Interviewer: The target is an NmrA-like domain-containing protein from Actinomycetes.

Target sequence: MPGQLRSGDVVRGPYASAATSPIHPGDFAAAVIACLDAPSHAGQVYDVTGPVSLTHEEQIKLIGEALGRSLSYEELEPAVARKAISPYAPADVLFEDWGAHLDRPAHVTGTIERFIGRPLSTPAAWAADLASRI

Starting minibinder: MLFSIHVFLRERPADDGERRVTVYPVVRETGREREATVRAREEDGRLVVVNLEELFASFADLL

Computed backbone of the complex, before any changes:
């Protein structure tokens, strides 16, 4: 995704209607730091997510808004999309997860909020952070 | 994507009054991982992280 944002206003990728719950890196850092304050966290495994389920298309729209651009999302055929992302990510795992969440909300947990004691960053803030690095 | 955090803690005191704690977040679903060192200093009885920007960058690359 980030690599395409440098080359134009059309982002091409998998399954426009697949949803994930993106995590702002600052919230993730805060959750890791909170684990240091209580020894009971050592050795524990927690399921963490961002606060809002967003389709791939919604994510690109938000990133476009943060950039002052009208970005569009073009859905590639699954095999084409898989080939395009496999150099950058474990495509088999990602495509299985995305396929399970087509037109359905992604899982949202309250775990990070419980650890850090404040509402998580908004989707707009997440998109602005990502945009600031391209 | 759902993230699961494994927390492994290893603390090494530093000469400059900092605590250095290694944490090892692992994304369960993909196996992606980072080793990160939290550097913290005690101020007014609270733990204050002094390398927050470095941690942010490390976790941004993971996520």
């Amino acid at each position: 995704m980030p690599g395409q944002l440098r080359s134009g206003d059309v982002v091409r990728g998998p399954y426009a209607s697949a949803a994930t719950s993106p995590i702002h890196p600052g919230d993730f850092a805060a959750a890791v730091i909170a684990c240091l304050d209580a020894p009971s966290h050592a050795g524990q495994v927690y399921d963490v997510t961002g606060p809002v389920s967003l389709t791939h298309e919604e994510q690109i729209k938000l990133i476009g808004e943060a950039l002052g651009r009208s970005l569009s999302y073009e859905e590639l055929e699954p095999a084409v999309a898989r080939k395009a992302i496999s150099p950058y990510a474990p495509a088999d795992v990602l495509f299985e997860d995305w396929g399970a969440h087509l037109d359905r909300p992604a899982h949202v947990t309250g775990t990070i909020e419980r650890f850090i004691g404040r509402p998580l960053s908004t989707p707009a803030a997440w998109a602005a952070d990502l945009a600031s690095r391209i | 994507m759902l993230f699961s955090i494994h927390v492994f803690l290893r603390e090494r005191p530093a000469d400059d009054g900092e605590r250095r704690v290694t944490v090892y977040p692992v994304v369960r679903e993909t196996g992606r991982e980072r080793e990160a060192t939290v550097r913290a200093r005690e101020e007014d009885g609270r733990l204050v992280v002094v390398n927050l920007e470095e941690l942010f960058a490390s976790f941004a690359d993971l996520l």

Designer: Every structure and binding outcome here is computed, and none is measured.

Interviewer: What happens when the binder takes arginine 28 to tyrosine, leucine 55 to phenylalanine and leucine 63 to phenylalanine?

Designer: Predicted affinity falls, so the starting design remains the template, the best so far and the basis for new mutations. In it, binder Arg28 forms a salt bridge with target Asp47, binder Leu63 rests against target Ile23, Pro25 and Phe28, and binder Leu55 has no stable contact. The variant cannot be placed reliably, leaving the cause open.

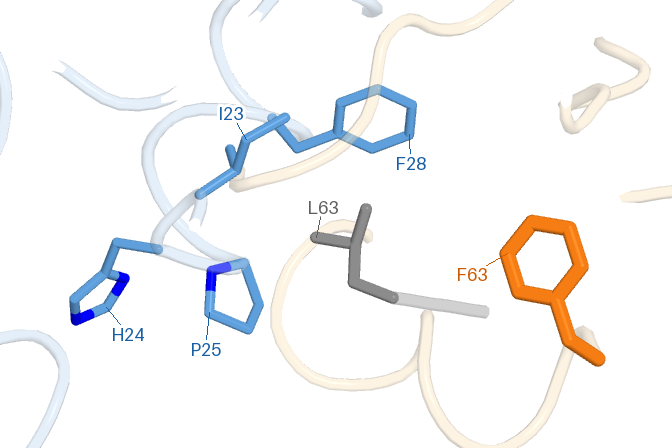
Leucine 63 to phenylalanine, overlaid on the earlier pose, with the old side chain gray, the new one orange, and target Ile23, Pro25 and Phe28 blue. Dashes in these pictures mark polar contacts in a single prediction; the text goes by what most predictions agree on, which may be fewer bonds.

Interviewer: And histidine 6 to serine with phenylalanine 59 to tyrosine?

Designer: That pair is predicted to diminish binding sharply. The template's His6 lies against target Val45, and its helix residue Phe59 meets target Phe28, Ala29 and Val32. A shorter side chain or a buried hydroxyl could spoil these nonpolar contacts, but no trustworthy pose emerges to check either idea.

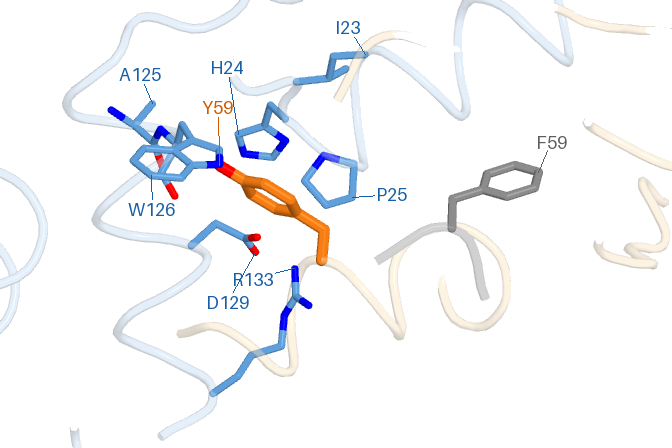
Phenylalanine 59 to tyrosine, overlaid on the earlier pose, with target Ile23, Pro25 and Trp126.

Interviewer: What about serine 4 to arginine, phenylalanine 8 to aspartate and valine 27 to proline?

Designer: Predicted affinity rises, and this becomes the template. Binder Ser4 hydrogen-bonds to target Asp47, which the arginine only grazes. The new proline brushes target Asp97, while position 8 has no lasting contact either way. The binder shifts, bringing its Arg19 onto target Leu36 and its Val23 onto target Phe28, but losing its Arg28 salt bridge. The new seating may matter more than any one side chain.

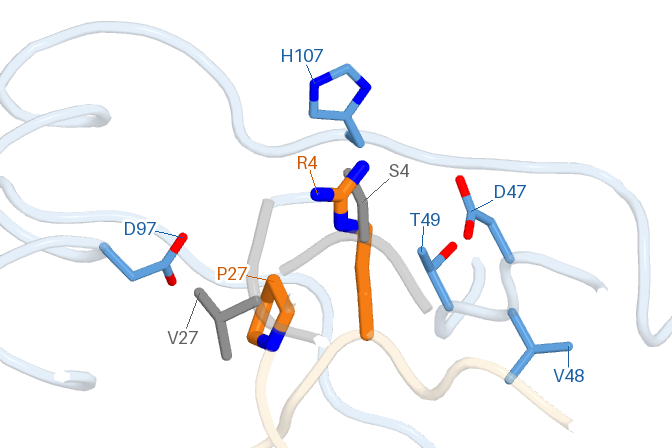
Serine 4 to arginine and valine 27 to proline in the new pose, with target Asp47 and Asp97.

Interviewer: How about leucine 9 to proline and valine 26 to leucine?

Designer: They are predicted to boost binding, and both join the template. Binder position 9 moves from target Ala42 to Gly43. At loop position 26, valine touches target Val93, whereas the longer leucine also reaches Leu94 and Asp97. Wider coverage of that helix could help, as could a loop stiffened by proline.

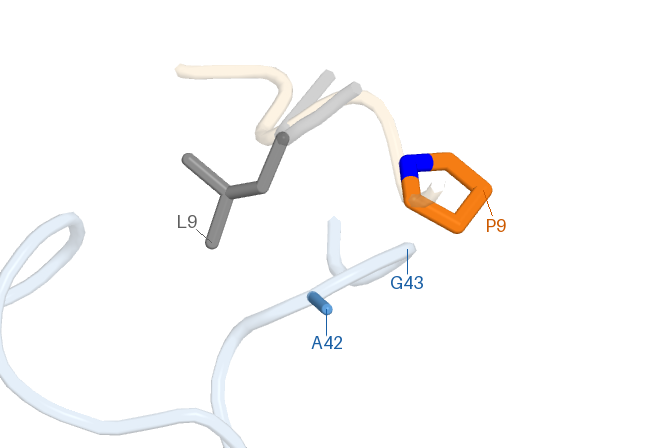
Leucine 9 to proline in the new pose, beside target Ala42 and Gly43.

Interviewer: What comes of valine 7 to serine, leucine 26 to tyrosine and phenylalanine 56 to aspartate?

Designer: The combination is computed to be unfavorable. Binder Ser7 keeps the backbone hydrogen bonds to target Gly43 and Gln44 but loses valine's packing against Cys35, His41 and Ala42. The tyrosine slides toward target Pro90. The aspartate exchanges contact with target Ile23, Pro25 and Phe28 for a salt bridge to Arg133, which probably cannot repay the lost nonpolar burial.

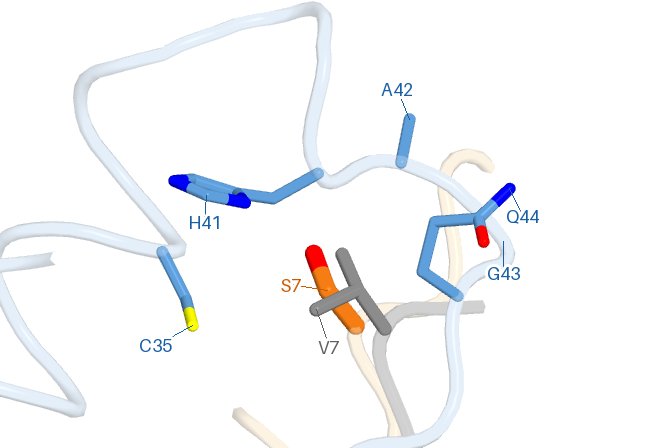
Valine 7 to serine, with target Cys35, His41 and Ala42.

Interviewer: And arginine 20 to lysine, leucine 52 to glutamate and leucine 63 to tyrosine?

Designer: Predicted affinity falls. Binder Leu52 covers target Pro25 and Ala29, while glutamate pairs with target Arg133 instead. The pose moves, and the tyrosine gives up leucine's backbone bonds and packing near the target's N-terminus. Position 20 skims target Leu36 either way, so the other mutations seem likelier causes.

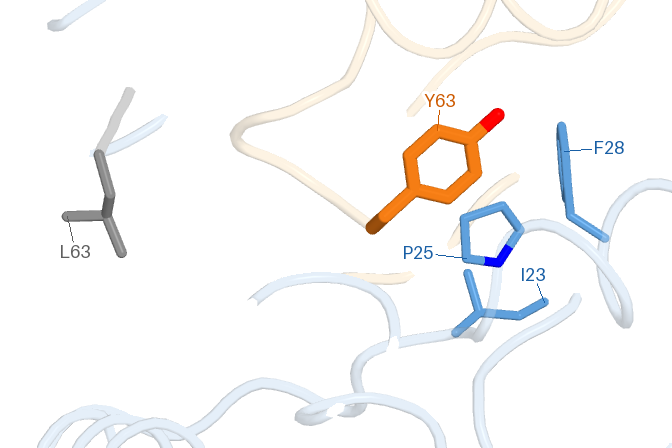
Leucine 63 to tyrosine in the new pose, with target Ile23, Pro25 and Phe28.

Interviewer: What do leucine 2 to serine and glutamate 33 to lysine do?

Designer: Predicted affinity is about level, so the template stays. Binder Ser2 keeps leucine's contact with target Thr49, drops Asp47 and hydrogen-bonds to Ser21. Position 33 holds no contact before or after. Meanwhile binder Leu26 leaves target Val93 and Asp97 for Asp47, so gains and losses may cancel.

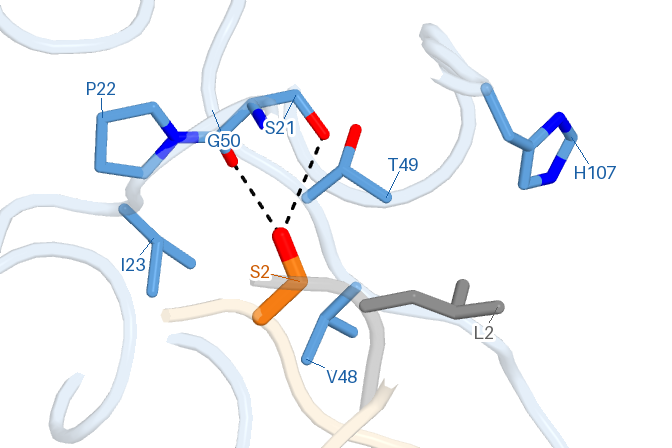
Leucine 2 to serine, with target Ser21 and Thr49.

Interviewer: How does a variant with leucine 2 to valine, isoleucine 5 to phenylalanine and leucine 62 to lysine fare?

Designer: Computed binding is essentially unchanged, and the mutations are not kept. Binder Phe5 retains the backbone bond to target Tyr46 and packing against Val48, adding Phe28, Ala31 and Val32. The valine preserves leucine's contacts, while the lysine loses target Ile85. Position 5 apparently has room for a larger hydrophobic group.

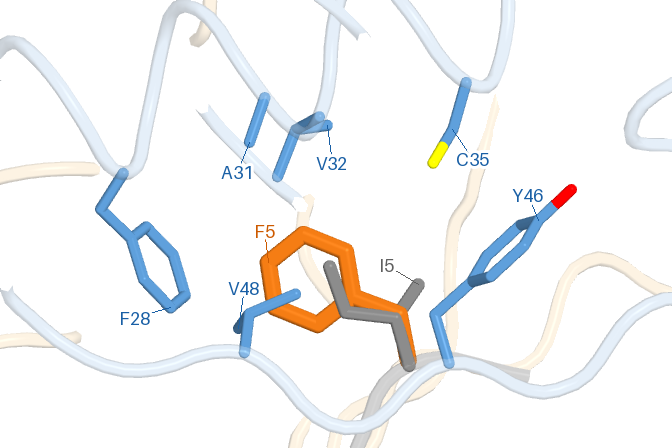
Isoleucine 5 to phenylalanine, among target Phe28, Ala31, Val32 and Val48.

Interviewer: What about valine 23 to glutamine and serine 58 to aspartate?

Designer: They are predicted to impair binding. Binder position 23 still meets target Phe28, but now brings a polar amide to the aromatic ring and lacks valine's strand-favoring branch. That may be the cost, although position 58 also changes, from no steady contact to grazing target Tyr88 and Pro90.

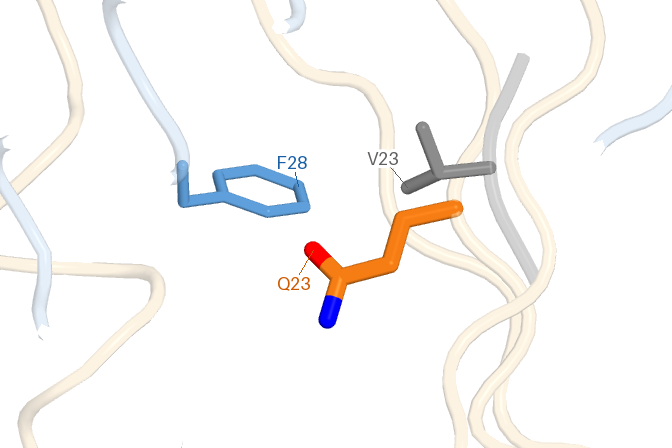
Valine 23 to glutamine, beside target Phe28.

Interviewer: And leucine 26 to phenylalanine with arginine 34 to tyrosine?

Designer: Predicted affinity falls. Binder Phe26 trades target Asp97 for Pro90, and binder Tyr34 keeps target Pro90 but loses Val93. As the pose shifts, binder Val7 loses target His41 and its backbone bond to Gln44. Bulky rings in this loop may pull the first strand out of position.

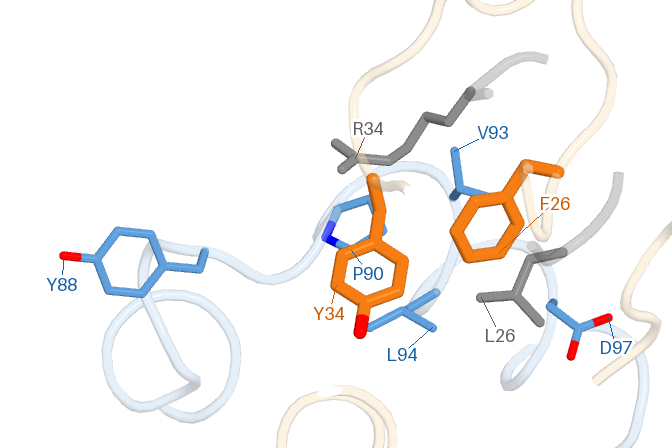
Leucine 26 to phenylalanine and arginine 34 to tyrosine, with target Pro90, Val93 and Leu94.

Interviewer: What follows from arginine 19 to asparagine and valine 23 to threonine?

Designer: These are computed to be unfavorable. Binder Arg19 lies along target Leu36 and hydrogen-bonds to its backbone, whereas the shorter asparagine hardly reaches it. Threonine keeps valine's shape and its contact with target Phe28 but, like glutamine, adds polarity there. Either mutation could be responsible.

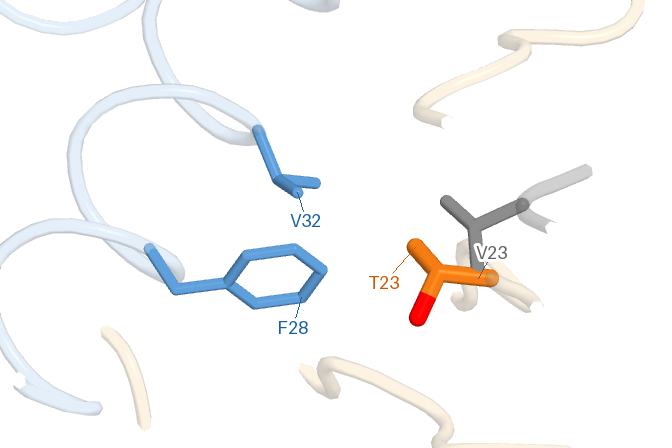
Valine 23 to threonine, with target Phe28 and Val32.

Interviewer: How about arginine 19 to methionine and valine 38 to tryptophan?

Designer: Predicted affinity falls steeply, and the variant has no dependable pose. Methionine cannot reproduce arginine's hydrogen bond to target Leu36. The template's Val38 sits against target Phe28 and Val32, where tryptophan may be too large.

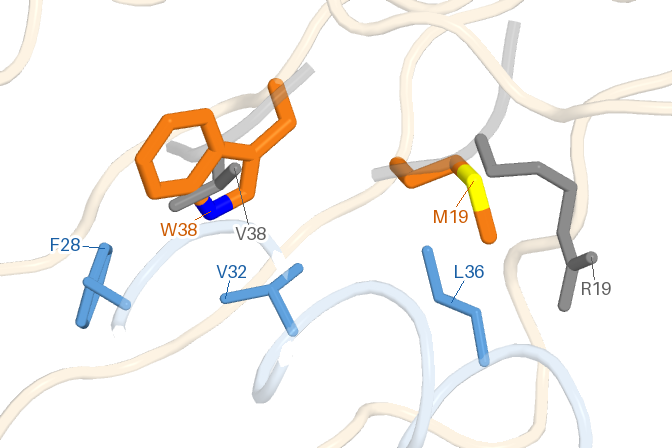
Valine 38 to tryptophan and arginine 19 to methionine, overlaid on the earlier pose, with target Phe28, Val32 and Leu36.

Interviewer: And arginine 4 to asparagine, valine 7 to methionine and leucine 26 to isoleucine?

Designer: Together they are predicted to diminish binding. The template's Arg4 forms a salt bridge with target Asp47, which neutral asparagine cannot. Binder Met7 still packs around target Cys35, but the shifted pose lacks the backbone bonds to Gly43 and Gln44. The isoleucine retains only target Val93. Each mutation gives something up, so the blame cannot be assigned.

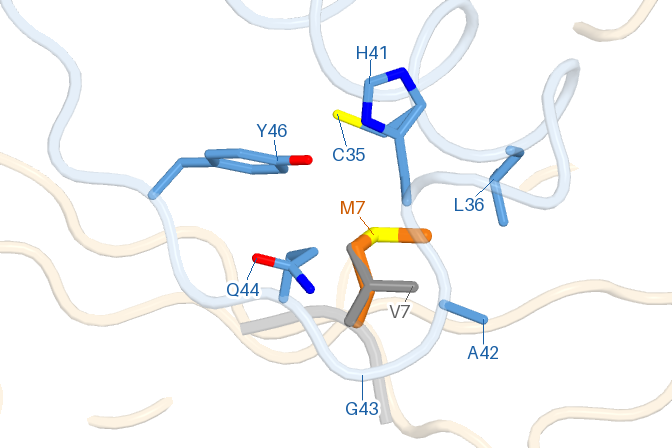
Valine 7 to methionine, with target Cys35, Leu36, Gly43 and Gln44.

Interviewer: What happens with phenylalanine 3 to tyrosine, leucine 47 to valine and valine 49 to leucine?

Designer: This variant is computed to be strongly unfavorable. Binder Tyr3 keeps its backbone bond to target Val48 but loses Ile23. The shorter valine lets go of target Leu36, while the leucine adds target Val32. A hydroxyl in a nonpolar site may be costly, though these modest contact changes do not fully explain so large a drop.

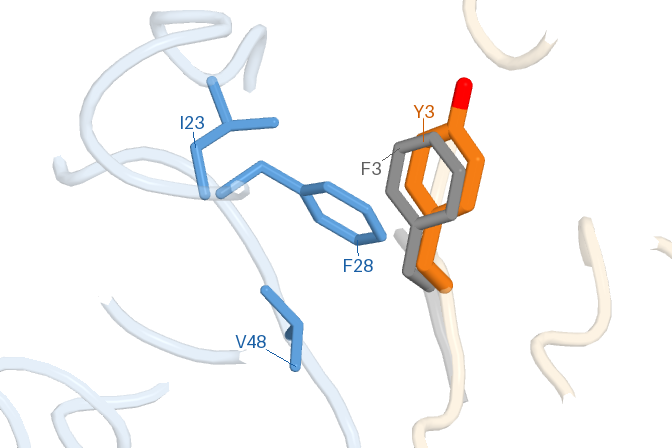
Phenylalanine 3 to tyrosine, with target Ile23, Phe28 and Val48.

Interviewer: What about leucine 2 to lysine, valine 7 to leucine and valine 21 to arginine?

Designer: Predicted affinity falls. The lysine loses target Thr49, and the arginine brings charge to target Val32 and Leu36, previously covered by valine. Binder Leu7, like methionine, lacks the backbone bonds to target Gly43 and Gln44. With the pose shifted, binder Ile5 also loses its bond to target Tyr46, suggesting that the strand pairing is coming apart.

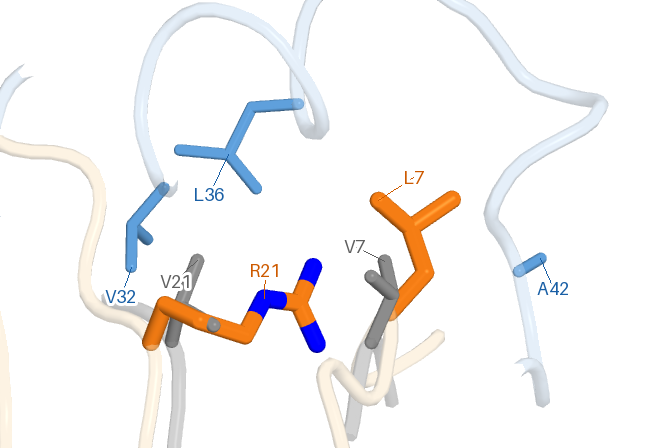
Valine 7 to leucine and valine 21 to arginine in the new pose, with target Val32, Leu36 and Ala42.

Interviewer: And leucine 2 to serine with leucine 55 to phenylalanine?

Designer: The pair is predicted to improve binding, making this the template. The pose adjusts, and binder Ser2 hydrogen-bonds to the side chain and backbone of target Ser21, which leucine's side chain cannot do. Binder Phe55 settles against target Phe28, which leucine only brushed. The serine appeared earlier in a neutral variant, hinting that the aromatic contact matters, but neither mutation is seen alone.

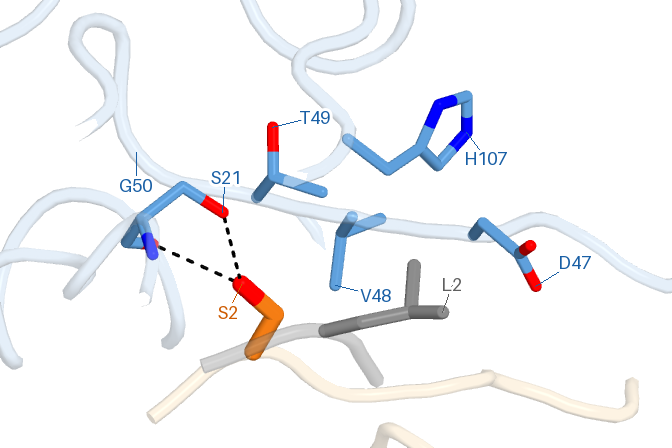
Leucine 2 to serine, with target Ser21, Asp47 and Thr49.

Interviewer: What do arginine 20 to histidine and aspartate 61 to glutamate do?

Designer: They are predicted to impair binding. Position 20 still skims target Leu36, and position 61 moves its faint contacts from around target Tyr88 to Pro2 and Gly3. Those contacts explain little, though elsewhere binder Met1 and Ser2 lose hydrogen bonds to the target's backbone.

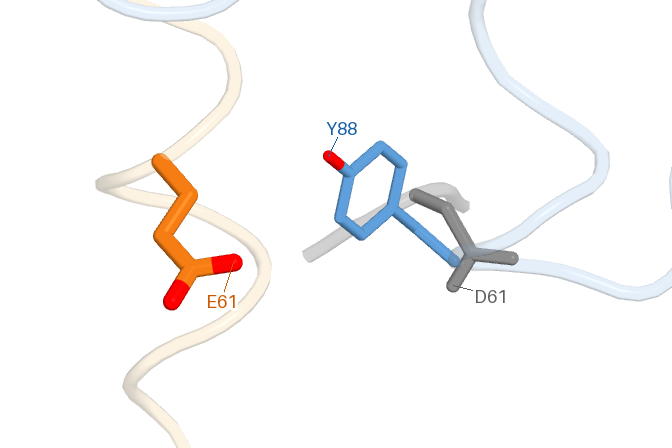
Aspartate 61 to glutamate in the new pose, with target Tyr88.

Interviewer: How about phenylalanine 3 to arginine and isoleucine 5 to proline?

Designer: Predicted affinity falls a long way, with no credible placement for the variant. The template's Phe3 and Ile5 both touch target Phe28 and make backbone bonds to target Val48 and Tyr46, respectively. Arginine would put charge into that hydrophobic patch, and proline lacks the amide hydrogen used in strand pairing, so both are plausible causes.

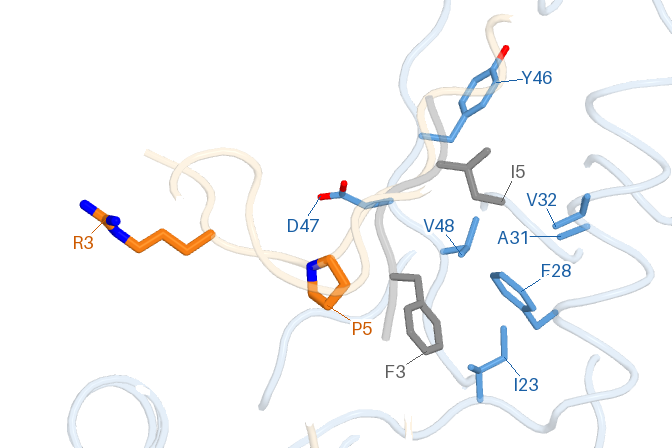
Isoleucine 5 to proline and phenylalanine 3 to arginine, overlaid on the earlier pose, with target Phe28, Tyr46 and Val48.

Interviewer: And valine 7 to asparagine, glutamate 11 to arginine and proline 27 to valine?

Designer: These are predicted to diminish binding greatly. Binder Asn7 touches only target Ala42, losing valine's packing against Cys35 and His41 and its backbone bonds. Replacing the proline removes contact with target Asp97 and His101, while position 11 stays unengaged. The binder shifts, perhaps because strand and loop loosen together.

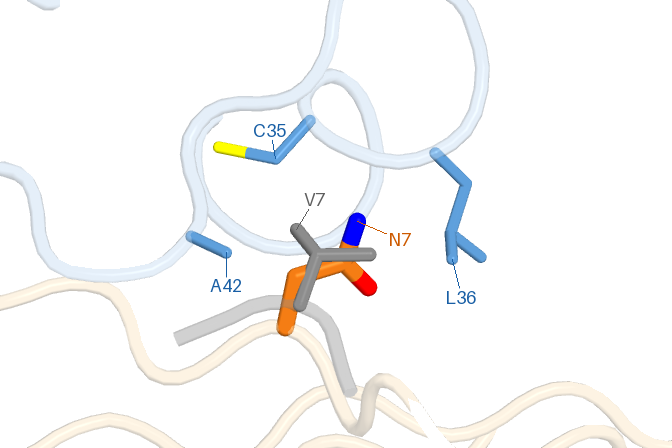
Valine 7 to asparagine in the new pose, with target Cys35, Leu36 and Ala42.

Interviewer: Which design is best overall?

Designer: The template that adds leucine 2 to serine and leucine 55 to phenylalanine. It also carries Arg4, Asp8, Pro9, Leu26 and Pro27. Its predicted affinity is far above the starting design's, and its interface is modelled with confidence.

Final sequence: MSFRIHVDPRERPADDGERRVTVYPLPRETGREREATVRAREEDGRLVVVNLEEFFASFADLL

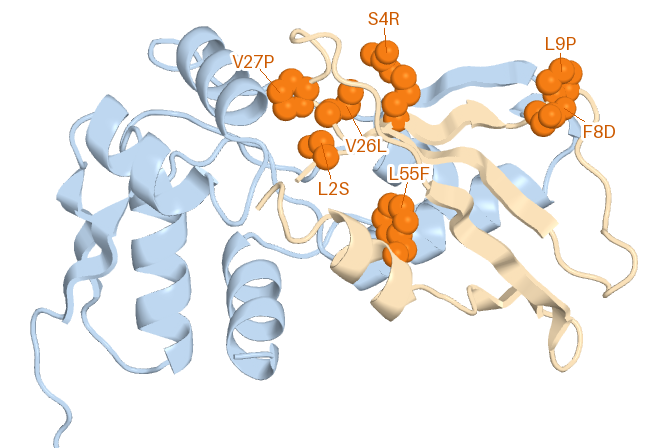
The final complex, with the target pale blue, the binder pale orange and side chains that differ from the start as orange spheres.

Interviewer: So what does this target want from a binder?

Designer: The predictions favor a first strand that pairs with the target's backbone from Gly43 to Val48. On that strand, they favor phenylalanine at 3, isoleucine or phenylalanine at 5, and valine at 7. Polar groups fit where they have partners: binder Ser2 with target Ser21, binder Arg4 with target Asp47, and binder Arg19 with the backbone of target Leu36.

They also favor a hydrophobic cover over the target helix from Pro25 to Leu36, especially Phe28. The binder supplies it with valines at 21, 23, 38 and 49, leucines at 47 and 52, and phenylalanines at 55 and 56, while its Pro27 reaches target Asp97 and His101.

Because the mutations come in groups, lessons about single positions are inferences. Still, the predictions argue against adding polarity to that cover or position 3, proline within the first strand, great bulk at 38, aromatic rings at 26, and trading Val7 for longer or polar side chains.